A phenylalanine on a helix, next to a leucine and a few steps from a pair of glutamates, marks this site on a DUF4325 domain-containing protein from Vibrionaceae. The binder is a nanobody of 113 residues.

Target sequence: MIMKTKIAINKSDLASRRTASVERKALEEAILFGDAVEVDLESVNSISESYSDELFGVLVAKHGLDAFVKQVTILNAKESILRSIAKVIQRREIERKKPFETAENVAMA

Starting binder: QVQLQESGGGLVQAGGSLRLSCAASGNTRIIYGMGWYRQAPGKEREFVAAINRDGSTLYADSVKGRFTISRDNAKNTVYLQMNSLKPEDTAVYYCASGSRSYWGQGTQVTVSS

This is the structural model for those sequences.
């Protein structure tokens, strides 16, 4: 039986990496214990790349995209917010899976 | 249902070490992650460390580098090796499992100066 954890972010504009880090720690605890996590972004009108990366990107980098999407559901987010989050998540998954390719590209230049 | 039994608590001088154990029994198929929380008198319960079935770990900043969590999946048991203990580590340590639906009764750890 899997517990559900609900996190509602009740701020209109998400920009602080420090605040994102606090939220990320709560989310990561839930992930480690196997919770299904619902993140409610209904109140959010804007999100910085740094906030999106700290809250979601770091978790994808650590746990992988497959594990992240199995446990985390984003609710009620505006389309522009979802697109911002998706870009960060995708970038982190690419970086996670191909570290040799990235290093090779830099070294051979 | 899952039952959790902590052991290994006790009194130790600052700088010393203890190893806590948490054995899970019952319907252990539903256990993905196990971990430790602690509660000092007059304070809220705080996260210490957790480990999942895949071996991923998470530590509170206050214990990182001093505490190590590990697990034996065959025995459904997790261990918390606590080194370089400080008086502020004094607390009742609780094992949690099953998406934090199951908790042990706690084991006292006391670190004297």

All structures and outcomes here are computed, and none comes from a laboratory measurement. Numbering runs sequentially along each chain, with no antibody scheme. Each trial changes the binder and is compared with the incumbent, the best design so far.

At the start, the binder's CDR2 loop lies against target L32, and CDR3 against target F33. In the framework, Y37 hydrogen-bonds to target E29, F47 packs against that same glutamate, and D61 forms a salt bridge with target K25.

Q: Is predicted binding worse or better with I51M/R100D?

A: Much worse, and the model cannot place the binder reliably. I51 in CDR2 only grazes target L32, but R100 in CDR3 forms salt bridges with target E29 and D35 and rests against F33. Aspartate would bring a negative charge to two acids, a likely cause, though the changes are not tested apart.

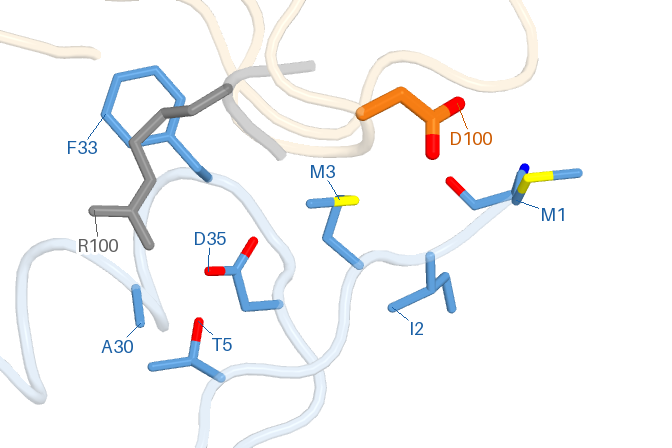
R100D laid onto the earlier pose near target A30, F33 and D35, with the old side chain gray, the new one orange and target residues blue. These views use one predicted model apiece and draw its polar contacts as dashes; the discussion ignores those that don't recur across predictions.

Q: Does A96L/R100L raise, lower or preserve predicted binding?

A: It lowers it sharply, leaving no trustworthy pose. Leucine at 100 avoids charge repulsion but cannot replace the salt bridges. A96, at the base of CDR3, brushes target F33, and a leucine there may crowd the ring.

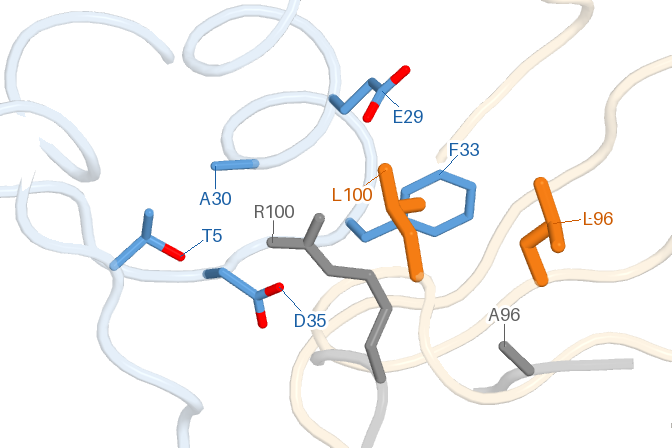
A96L/R100L with target E29, F33 and D35.

Q: What is the computed verdict on G35I/S97P: tighter, looser or the same binding?

A: Far looser, with no dependable placement. G35 in CDR1 and S97 in CDR3 both skim target F33. Isoleucine may fill space the ring needs, while proline restricts the backbone and may distort the loop.

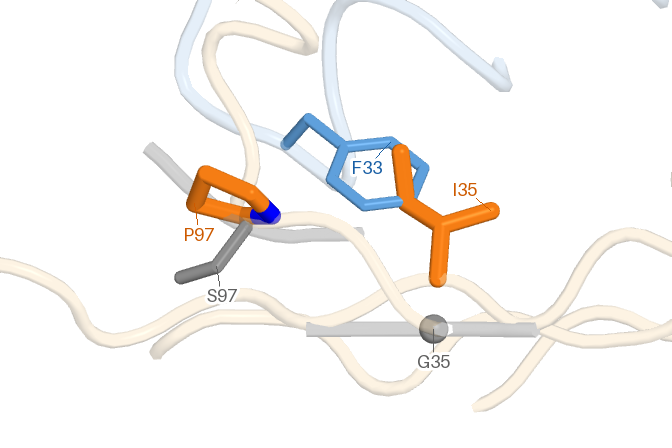
G35I/S97P laid onto the earlier pose beside target F33.

Q: What happens to predicted binding when the binder carries Y32W/N52Y?

A: It deteriorates greatly, and the pose becomes uncertain. In the incumbent, Y32 in CDR1 packs against target L32 and G34, and N52 in CDR2 against L32. Two enlarged side chains around one leucine may be more than will fit.

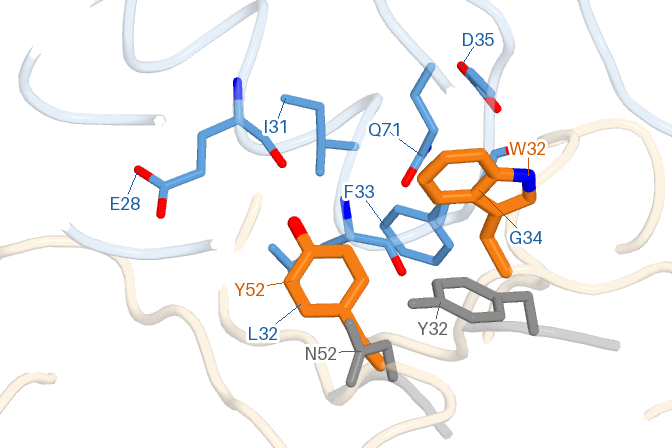
Y32W/N52Y laid onto the earlier pose near target L32, F33 and G34.

Q: Does Y32Q/L58K make predicted binding worse or better?

A: Much worse, with no reliable pose. Glutamine gives up the ring that meets target L32 and G34. L58 in CDR2 lies against target E28 and E29, so lysine might seem a good match, but target K25 and K62 are also nearby. Lost packing or repulsion could each contribute.

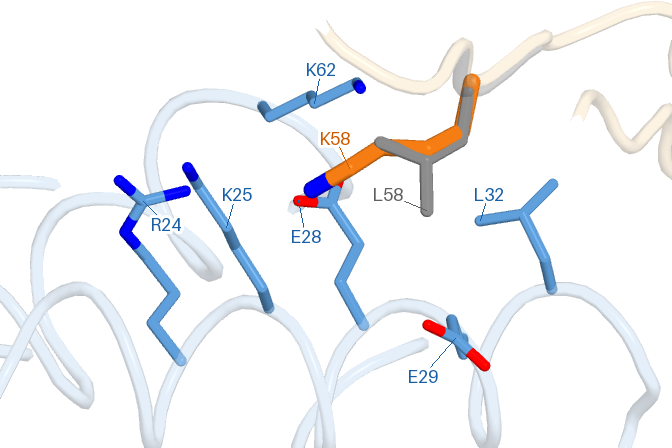
L58K laid onto the earlier pose among target K25, E28, E29 and K62.

Q: Is predicted binding raised, lowered or preserved by T57H/S97I/G98D/S101L?

A: Raised, and this design becomes the incumbent. In CDR2, H57 keeps the backbone hydrogen bond that threonine makes to target K62. In CDR3, I97 skims target F33 as serine does, D98 adds a light touch on it, and L101 packs against target M3, which serine only grazes. Binder S99 loses a hydrogen bond to the backbone of F33. The added nonpolar contact may help, but no single change can be credited.

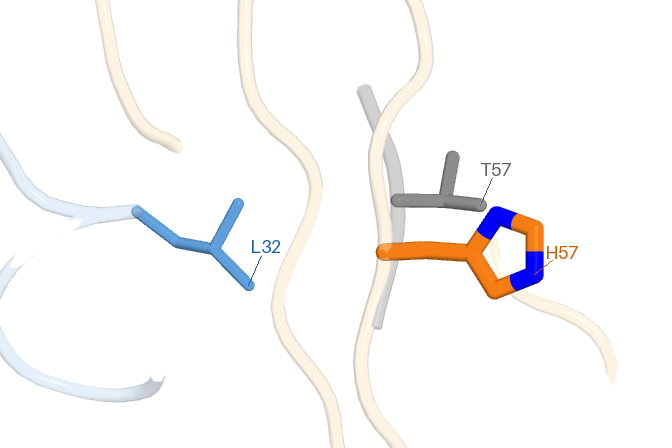
T57H beside target L32.

Q: With N52K/I97T, is computed binding tighter, looser or the same?

A: Far looser, and no convincing pose emerges. Lysine puts a long, charged chain where N52 fits against nonpolar target L32. Threonine makes position 97, at the edge of target F33, more polar. The lysine seems the likelier cause, since the starting design tolerates a polar serine at 97.

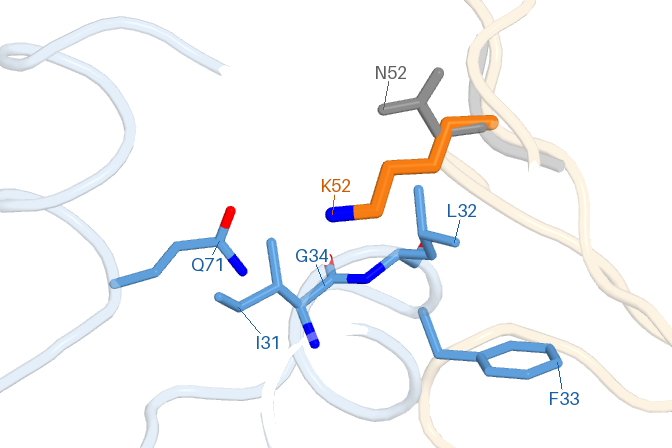
N52K laid onto the earlier pose near target I31, L32 and F33.

Q: How does predicted binding respond to H57R/L101F?

A: It deteriorates, and the binder shifts on the target. R57 holds no steady contact, so the backbone hydrogen bond to target K62 is gone. F101 leaves target M3 and packs against V58, A61 and K62 instead. The larger ring may favor a different placement, or arginine may be unwelcome beside the target's lysine.

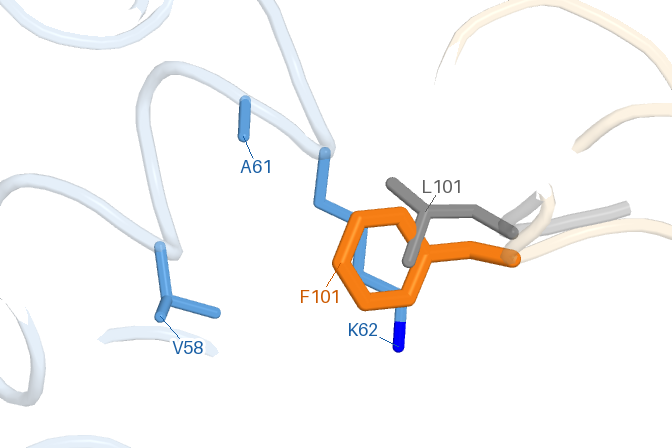
L101F with target V58, A61 and K62, the old binder laid onto the new pose.

Q: Is binding predicted to be worse or better with N52Q/L58G?

A: Worse. Q52 keeps the packing on target L32 and adds a hydrogen bond to the backbone of target I31, while binder F47 gains contact with target F33. However, L58 covers target K25, E28 and E29, and glycine merely brushes L32 and K62. Losing that cover plausibly outweighs the gains.

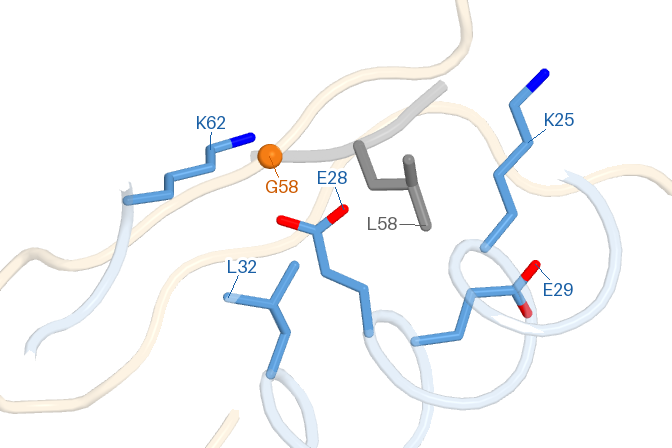
L58G with target K25, E28, E29, L32 and K62.

Q: Does S56T/L101F raise, lower or preserve modelled binding?

A: It roughly preserves it, and the incumbent stays. S56 in CDR2 only grazes target L32 and H63, whereas threonine, with its extra methyl group, packs against both and against K62. F101 trades target M3 for M1. New hydrogen bonds join binder Y32 to target Q71 and binder S99 to the backbone of M3. The contacts do not explain why these additions bring no net gain.

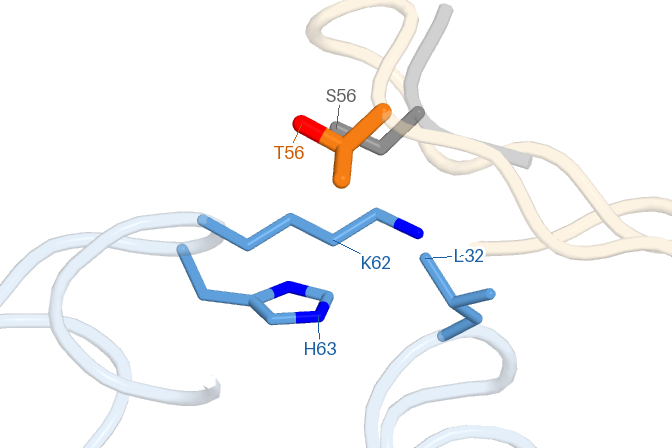
S56T with target L32, K62 and H63.

Q: What is the predicted verdict on S56K/L58F/I97V/R100N: tighter, looser or the same binding?

A: Far looser, with no credible pose. Asparagine at 100 cannot form the salt bridges to target E29 and D35. K56 brings positive charge near target K62, F58 puts a rigid ring where leucine fits the helix, and V97 trims a side chain near target F33. Blame cannot be assigned among them.

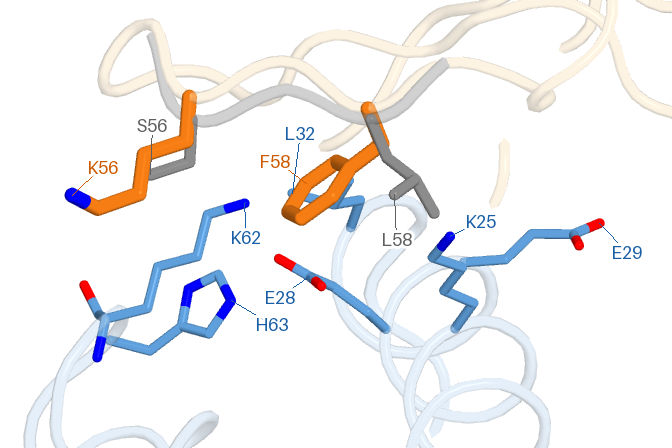
S56K/L58F laid onto the earlier pose near target E28, E29, L32, K62 and H63.

Q: What happens to modelled binding when the binder carries G33A/A50F?

A: It deteriorates severely, and the binder has no settled position. G33 in CDR1 lightly touches target L32 and F33, and A50 in CDR2 packs against both. These tiny residues probably leave room for the two target side chains, which a phenylalanine especially would take away.

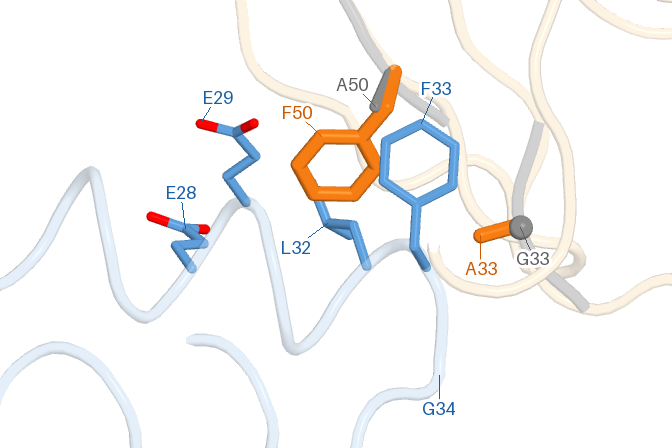
G33A/A50F laid onto the earlier pose at target L32 and F33.

Q: Is computed binding worse or better with G35M/L101V?

A: Much worse, without a reliable pose. Valine shortens the side chain that meets target M3, but the starting design manages with serine there. Suspicion therefore falls on methionine at 35, which, like isoleucine earlier, may intrude on target F33.

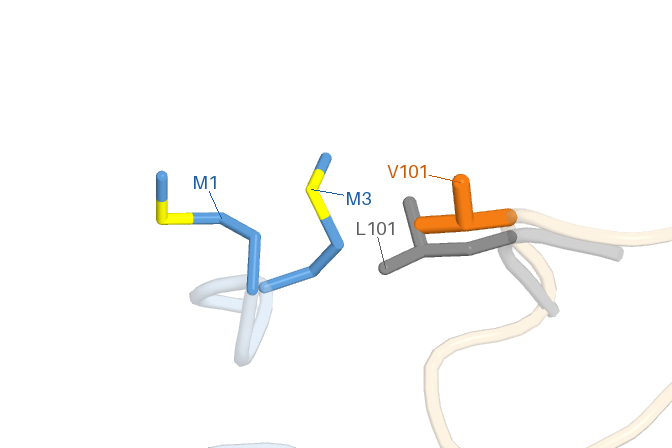
L101V laid onto the earlier pose near target M1 and M3.

Q: Does Y32H/S56T raise, lower or preserve predicted binding?

A: It raises it, and both changes pass into the new incumbent. T56 again turns serine's glancing contact into packing on target L32, K62 and H63. H32 touches target L32 lightly, as tyrosine does in the previous incumbent, and also brushes G34. Since S56T gives no gain alongside L101F, its partner seems to matter: histidine may help, or phenylalanine may cancel a benefit.

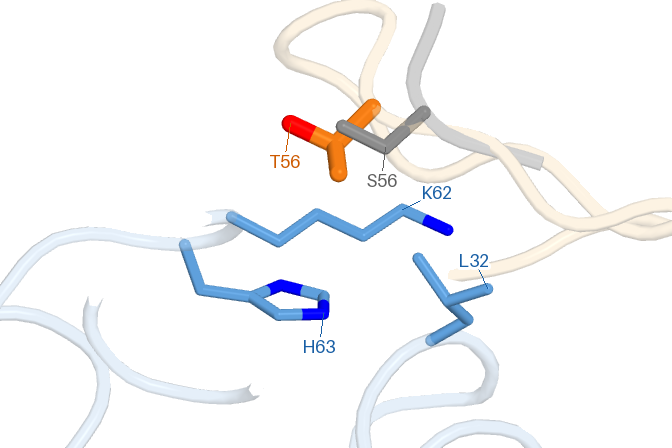
S56T beside target L32, K62 and H63.

Q: Is the computed verdict on T56I/L101S tighter, looser or the same binding?

A: Tighter, and this design takes over as the incumbent. I56 meets the same target residues as threonine, L32, K62 and H63, with a larger, wholly nonpolar side chain that probably suits the leucine and the lysine's carbon chain. Binder L58 regains contact with target K25. Returning 101 to serine gives up packing on target M1 and M3, so that contact appears dispensable.

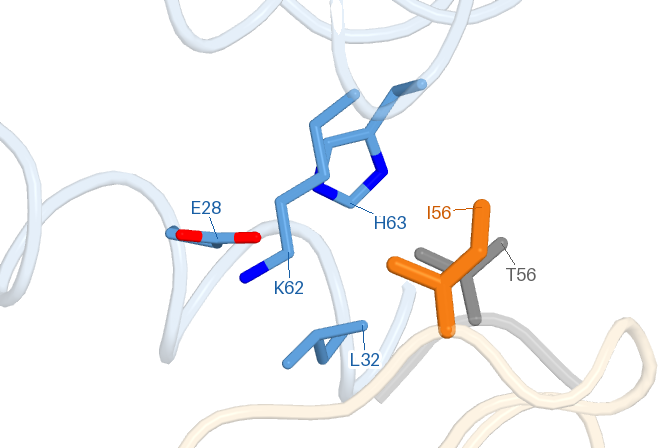
T56I with target E28, L32, K62 and H63.

Q: What becomes of predicted binding with G33K/G35S/L58I/R100G?

A: It deteriorates greatly, and no pose is trustworthy. Both CDR1 glycines next to target F33 gain side chains, one of them long and charged. Isoleucine reshapes the contact with target K25, E28 and E29, and glycine at 100 removes the salt bridges to E29 and D35. Any of these could contribute.

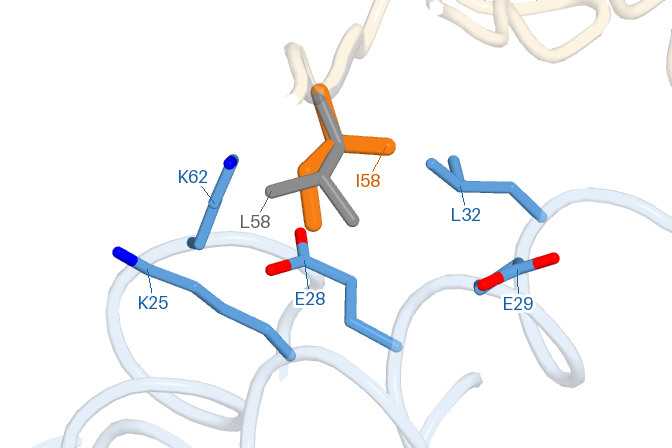
L58I laid onto the earlier pose near target K25, E28 and E29.

The best design overall is the one formed by T56I/L101S. It differs from the start by Y32H/S56I/T57H/S97I/G98D, has a confidently modelled interface, and is predicted to bind far better.

Final binder: QVQLQESGGGLVQAGGSLRLSCAASGNTRIIHGMGWYRQAPGKEREFVAAINRDGIHLYADSVKGRFTISRDNAKNTVYLQMNSLKPEDTAVYYCAIDSRSYWGQGTQVTVSS

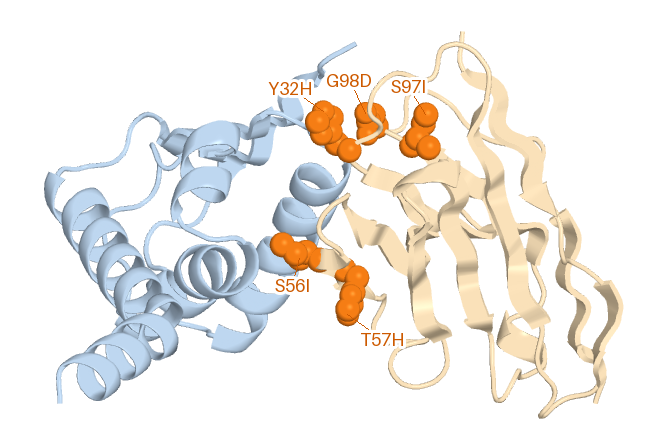
The final complex, with the target pale blue, the binder pale orange and side chains that differ from the start as orange spheres.

The predictions favor a binder that makes room for target L32 and F33 and answers the charges around them. That means small residues at binder G33, G35, A50 and A96, and a modest one at N52. R100 pairs with target E29 and D35, and every design lacking it fares far worse, though each carries other changes too. Binder Y37 hydrogen-bonds to target E29, D61 pairs with target K25, and S99 hydrogen-bonds to target D35 and the backbone of F33.

In CDR2, the predictions favor a branched nonpolar side chain at 56 against target L32, K62 and H63, an intact backbone hydrogen bond from 57 to K62, and leucine at 58 across the helix. Position 101 can stay small. They suggest avoiding bulk around target L32 and F33, loss of the arginine at 100, and new positive charges at 52 or 56 to 58, although all of these are inferences from changes made in combination.